# Design review: a nanobody against an Aquirufa DUF2384 protein

The target was a DUF2384 domain-containing protein from Aquirufa, or possibly one domain of it. The site was a largely helical surface mixing acidic and hydrophobic side chains, with a loop at its edge. All structures and binding outcomes here came from computation, not experiment.

Target sequence: MKDQIGYNKKRKDKSLLKDSHCELEILVAELVDYGIEVFNKEEDKFHRWMNKPNDSLDKNTPESLLDSIVGIQEVRNCLNRIEFGNLA

Starting nanobody: DVQLVESGGGLVQAGGSLRLSCAASGFIIKWRPMYWGRQAPGKGREWVSGILAISGITAYASSVKGRFTISRDNAKNTLYLQMNNLKPEDTALYYCVKPRRSSTVLLLGDDDLAYWGQGTQVTVSS

Structure prediction before any mutation:
């Protein structure tokens, strides 16, 4: 229901979008959307992968690296290897 | 299938408190921002509160700031809204809202749809 939805028309009250932390949160949100697609929209598999220690990440969980731009890039690199390794 | 089931609404006197719950299924709430909205009689839907996925940063409509608290329990896949010092103006049907994509609400993309629960009625008597 697009029309009469006050939620989408009340952008001025959505301070979440104006916080300086929103830039990092946007990058994480895009990473999450990508990761779910890499796992064929199986969110439980994506969730388990994000919480498992990963050798390519020095035994860190992917989730633990989402607090920095560098960490987000490293997790994206792991997802890219899964995605493009399937094309080989 | 995505499902959002709100509960905890009811009739309460002004100054009272209620805690709303939203049980989510078909997705994992941890990985996306989540929101509460409401619709008062004869009015359009209004954004009430939101919580970001990773940072956990919260935000509130000016009309409820200081009185309402959004939170979530990722282990139970459940979103909450604690409502204190309720006023007759808070009378509304309250909805839990999931963006279709994790990035959609942050960017307010025009093409994406949000998923909405059926709502739980909150009625505040004077």

Residues are numbered sequentially along each chain, not by an antibody scheme. Initially, the binder's CDR1 loop lay against target V32, E43, F46, H47, M50 and E63, CDR2 gathered around target E25, and CDR3 reached target A29, E30 and D33. Each variant was made from the best design so far, called the parent.

## CDR1 and CDR2 along the helices

The first variant combined Y35F in CDR1 with I51D in CDR2. Neither original residue had a lasting contact with the target. Predicted affinity fell sharply, and the model could not place the nanobody reliably. Losing a hydroxyl or putting a charge at a hydrophobic position may have disturbed the support for the loops, but the contacts offered no explanation.

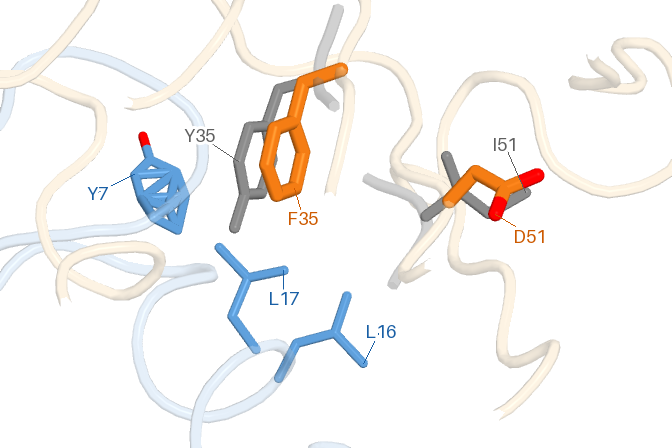
Binder Y35F and I51D, with old side chains in gray, new ones in orange, and target Y7, L16 and L17 in blue. Here and below, any dashes link polar atoms that lie close in one sampled model; the description keeps to bonds found in a majority of the models.

F27K changed a CDR1 residue that grazed target E43, while I54H replaced a CDR2 isoleucine that rested against target V28 and hydrogen-bonded to E25 through its backbone. This variant was far less likely to bind, by the model. No dependable complex emerged. Both mutations made hydrophobic positions more polar, and either could have been responsible.

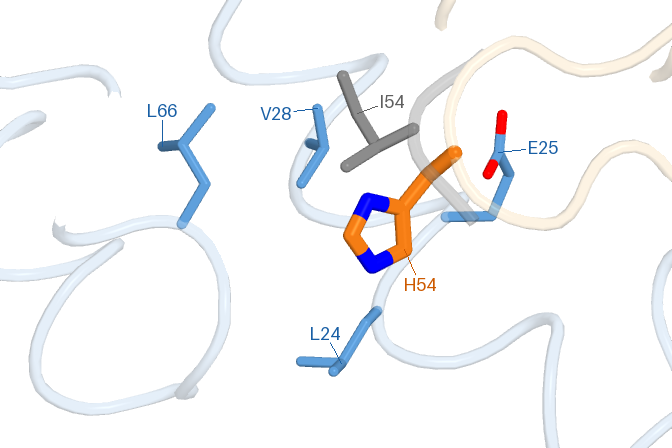
Binder I54H with target L24, E25, V28 and L66.

In CDR1, W31 lay against target V32, F46, M50 and E63 and hydrogen-bonded to H47. W31F was tried with L108R, at a CDR3 position with no regular partner. The predicted effect was strongly negative, and the binding geometry became uncertain. Phenylalanine is smaller than tryptophan and lacks its ring NH, which suggested a poorer fit, although L108R could have contributed.

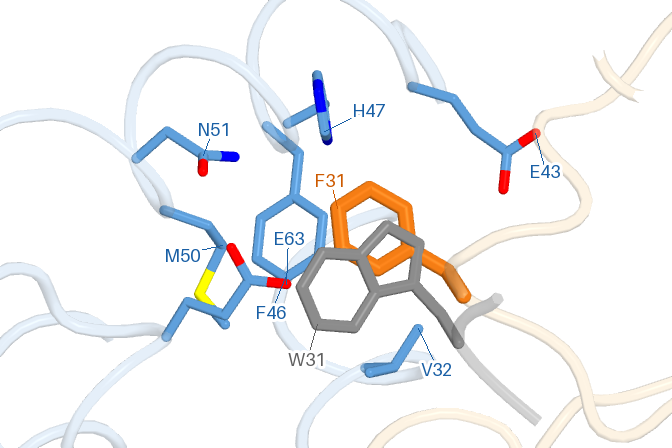
Binder W31F with target V32, F46, H47, M50 and E63.

The next variant changed the same two positions, as W31S and L108A, and added K30S, removing a lysine that formed a salt bridge with target E63. It was expected to be a much weaker binder and had no trustworthy placement. Two serines probably could not replace a long cation and a broad ring, though the three effects were not separated.

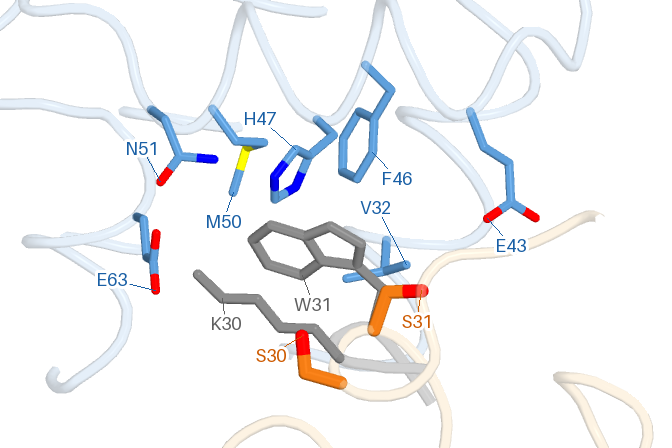
Binder W31S and K30S, laid onto the parent's pose, with target V32, F46, H47, M50 and E63.

## CDR3 and the neighboring edge of CDR1

V105T put a hydroxyl on a CDR3 side chain that only brushed target Y7. Predicted affinity was essentially unchanged, and the starting design remained the parent. The nanobody moved, and its threonine found no consistent partner. A swap between similar shapes at the fringe of the interface apparently mattered little.

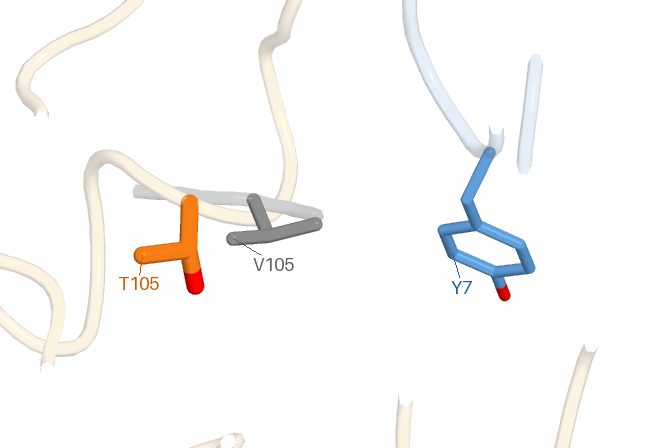
Binder V105T with target Y7.

R32Y, S102A and G109D came together. Binder R32 had formed a salt bridge with target E43. In CDR3, S102 had touched target A29 and hydrogen-bonded to D33 through both side chain and backbone, while G109 had no persistent contact. Predicted affinity rose, and all three mutations were carried forward.

In the adjusted complex, binder Y32 lay against target E43 and hydrogen-bonded to it. Binder A102 kept the backbone bond and the contact with target A29 while also reaching V32, and binder D109 stayed unengaged. Better packing may have outweighed the lost polar interactions, but no single mutation could be credited.

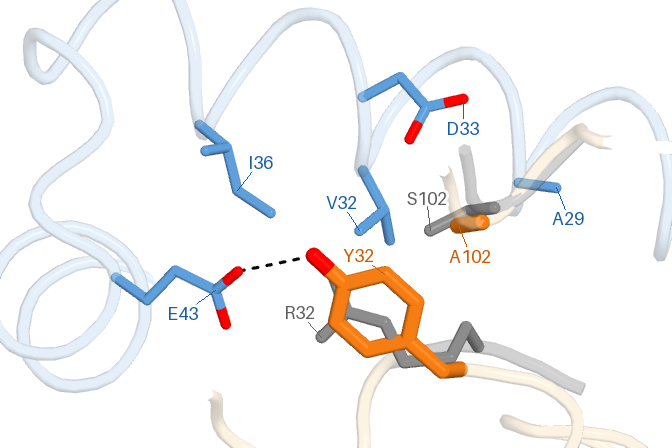
Binder S102A and R32Y with target A29, V32, D33, I36 and E43.

L106P replaced a CDR3 leucine that, in this parent, made only glancing contact with target Y7 and N8. The variant was more likely to bind, by the model, and became the parent. The proline had no stable partner, and as the nanobody resettled, its S55 lost a backbone hydrogen bond to target E25. The contacts did not explain the gain; proline may have restricted the loop to a useful shape.

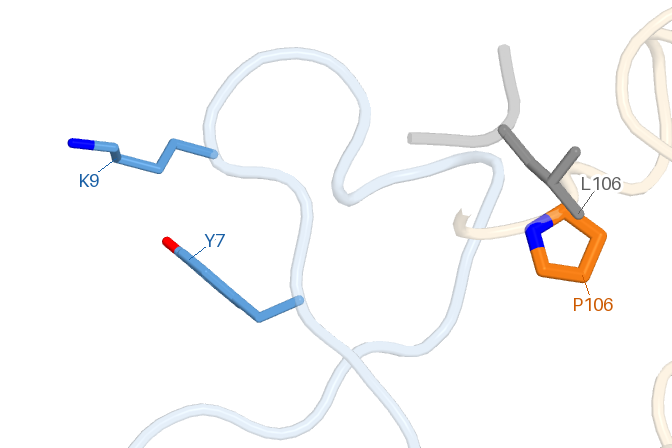
Binder L106P with target Y7 and K9.

I28N, I51Y and L107Q altered all three CDRs. Binder I28 had leaned on target E43 and H47, with a backbone hydrogen bond to E43. Binder L107 had lain against target R11, while binder I51 had no regular contact. The predicted effect was negative, so the parent was kept.

Binder N28 retained only target H47, binder Q107 just skimmed target R11, and the new tyrosine found no partner. The repositioned nanobody gained contact with target L66 and backbone bonds to E25, but these perhaps failed to offset the lost packing or the added bulk at position 51.

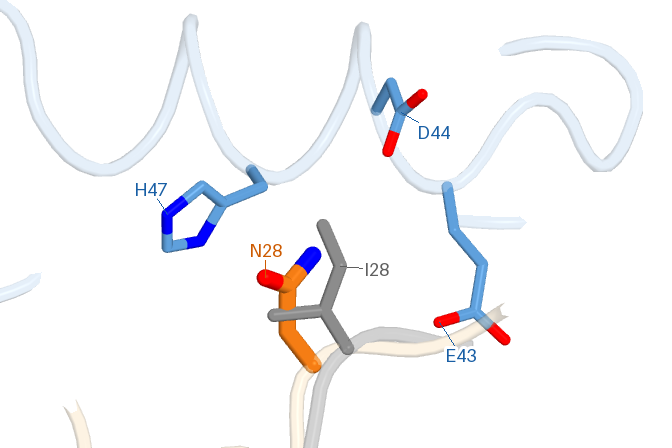
Binder I28N with target E43, D44 and H47.

## The patch around target F46 and M50

W31T came with G50M and I57Y in CDR2. The tryptophan still covered target V32, F46, M50 and E63 and bonded to H47. Binder I57 touched target H21, and binder G50 had no lasting contact. Predicted affinity dropped steeply, with no credible arrangement of the two proteins. Loss of the ring was a plausible cause, as was crowding from the larger CDR2 residues.

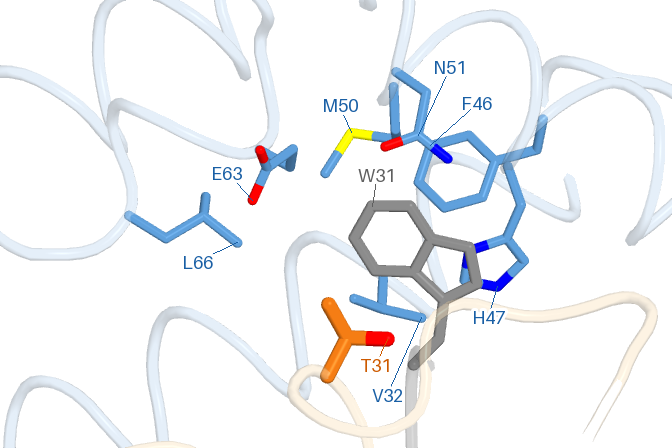
Binder W31T with target V32, F46, H47, M50 and E63.

W31L, made alone, offered that same patch a smaller, nonaromatic hydrophobic side chain. By the model, this variant was much less likely to bind. The leucine reached only target V32. CDR1 settled differently, picking up contacts with target V32, H47 and N51, but binder I28 and Y32 lost their hydrogen bonds to target E43. Hydrophobicity alone seemed insufficient: tryptophan probably both covered the patch and positioned its neighbors.

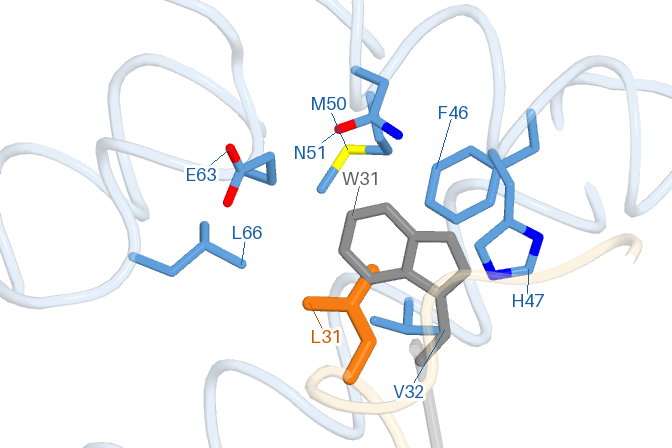
Binder W31L with target V32, F46, H47 and M50.

W31E, another single mutation, exchanged the ring on this patch for a carboxylate. A far weaker binder was expected, and the model settled on no reliable complex. Glutamate would lose most of the packing and bring negative charge near target E43 and E63, both likely penalties.

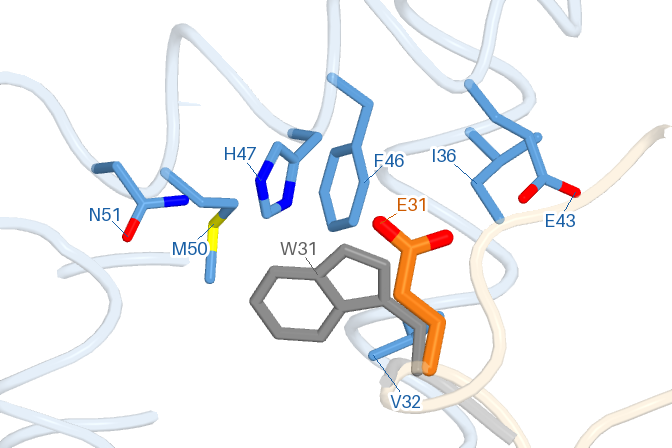
Binder W31E, laid onto the parent's pose, with target V32, E43, F46, H47 and M50.

## Around target L17 and E25

Y35P changed a CDR1 residue without a persistent target contact, and L52M changed a CDR2 leucine that rested on target E25. The predicted effect was large and negative. The methionine kept target E25 and added L17, while other contacts were traded as the nanobody moved. These changes did not account for the loss. Proline may have disrupted the strand following the CDR1 loop, though it was not tested alone.

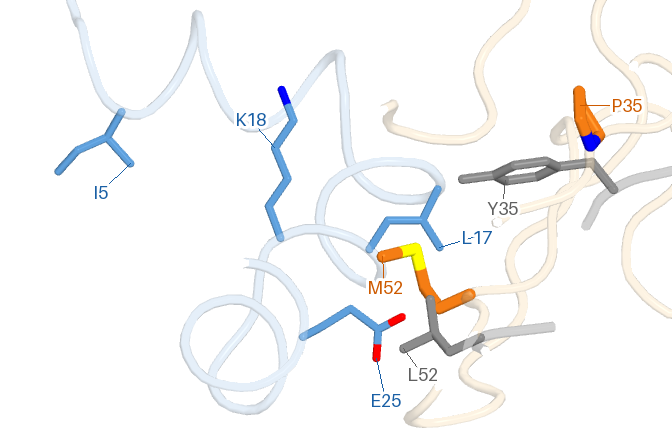
Binder L52M and Y35P with target I5, L17, K18 and E25.

I51P and A53S altered two CDR2 residues, neither of which consistently touched the target in the parent. This variant was expected to be a stronger binder, and it became the new parent.

Binder P51 met target L17, and binder S53 lay against target E25 and hydrogen-bonded to it. Binder I54 left target L66 for A29 and V32, while binder I57 took over from L52 against target E25. A hydroxyl suits a carboxylate, and proline may have reshaped the loop, but the gain belonged to the pair.

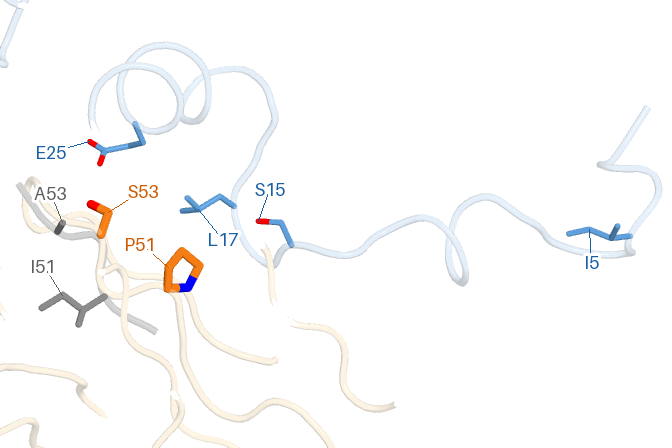
Binder A53S and I51P with target I5, S15, L17 and E25.

## Around target H47, E43 and D33

W31L was tried on this parent together with V105T. The tryptophan had kept its contacts with target V32, F46, H47, M50 and E63, whereas the valine had no regular partner. Predicted affinity fell a long way. The leucine touched only target V32 and M50, the threonine brushed target Q4, I5 and N8, and CDR1 again lost its hydrogen bonds to target E43. The earlier single mutations pointed to W31L as the likelier cause.

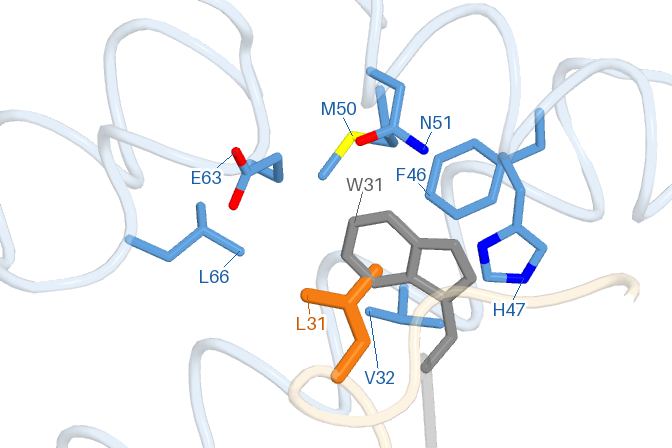
Binder W31L with target V32, F46, H47, M50 and E63.

I28T, V105T and L107S each replaced a hydrophobic side chain with one bearing a hydroxyl. Only I28 had been consistently engaged, at target E43 and H47. The model rated the variant far less likely to bind.

Binder T28 kept the backbone bond to target E43 and the contact with H47, but no longer nestled against E43. Binder T105 reached target L17, while CDR2 lost packing against target E25, A29 and V32. The loss may have reflected this wider rearrangement, which could not be traced to one mutation.

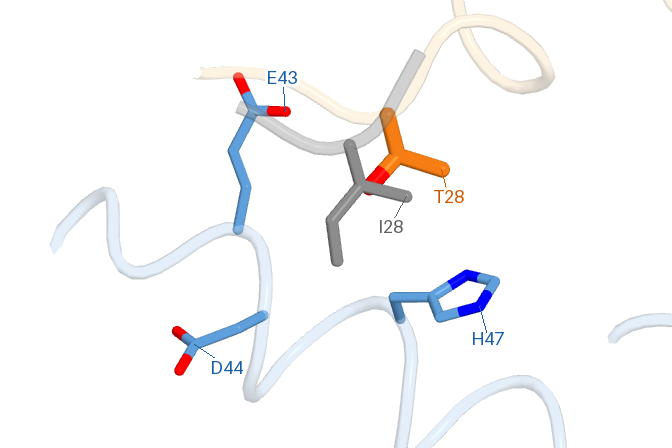
Binder I28T with target E43, D44 and H47.

Y32D and A102R introduced opposite charges. The tyrosine had lain against target E43 and bonded to it, and the alanine had sat on target A29 and V32 with a backbone bond to D33. The predicted effect was heavily negative.

Binder R102 kept the packing and formed salt bridges with target D33 and E43, but binder D32 sat close to the like charge of target E43. CDR2 also lost contacts with target E25, A29 and V32. Repulsion, or displacement by the bulky arginine, may have outweighed the new salt bridges.

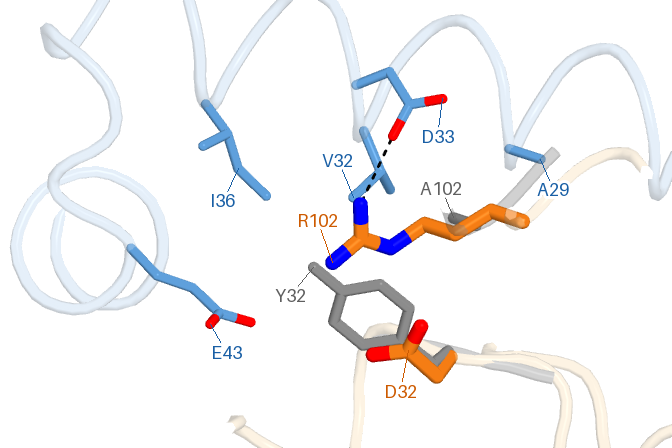
Binder A102R and Y32D with target A29, V32, D33, I36 and E43.

R101K preserved the positive charge of a CDR3 residue that formed a salt bridge with target D33. Predicted affinity held about level, and the parent was retained. The lysine touched target D33 without the bridge, and binder A59 moved off target L16. That particular salt bridge therefore seemed dispensable, at least with a cation still nearby.

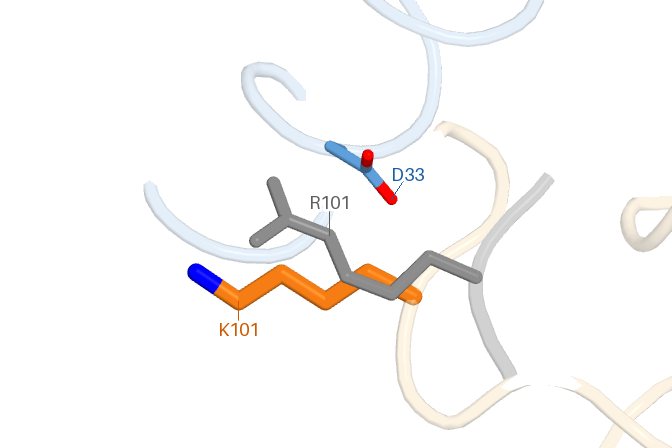
Binder R101K with target D33.

## The interface as a whole

The best design carried R32Y, I51P, A53S, S102A, L106P and G109D. It was expected to be a far stronger binder than the starting nanobody, and its interface was modelled with confidence.

Final sequence: DVQLVESGGGLVQAGGSLRLSCAASGFIIKWYPMYWGRQAPGKGREWVSGPLSISGITAYASSVKGRFTISRDNAKNTLYLQMNNLKPEDTALYYCVKPRRASTVPLLDDDDLAYWGQGTQVTVSS

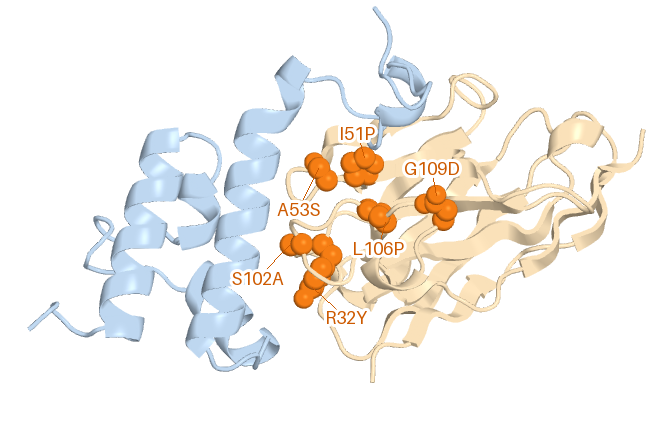
The whole final complex, with the target pale blue, the binder pale orange and the side chains that differ from the start as orange spheres.

The predictions most clearly favored tryptophan at binder position 31, spanning target V32, F46, M50 and E63 and hydrogen-bonding to H47. Every variant that replaced it fared far worse, including the single mutations. Around it, the favored CDR1 had isoleucine at 28 against target E43 and H47, lysine at 30 for target E63, and tyrosine at 32 for target E43, although these positions were only varied in combinations.

Elsewhere, the predictions favored small hydrogen-bond donors facing the target's acids, flanked by hydrophobic packing. Binder S53 and S55 served target E25, with binder P51 on target L17 and binder I54 on target V28, A29 and V32. Target D33 was met by binder S103, the backbone of a compact alanine at 102, and either arginine or lysine at 101. Proline at binder position 106 helped without a lasting contact.

The predictions argued against shrinking binder W31 and, less directly, against an acid beside target E43, polar replacements for binder I28 or I54, and changes to binder Y35. Added salt bridges did not guarantee higher predicted affinity, and positions that hardly touched the target could still matter.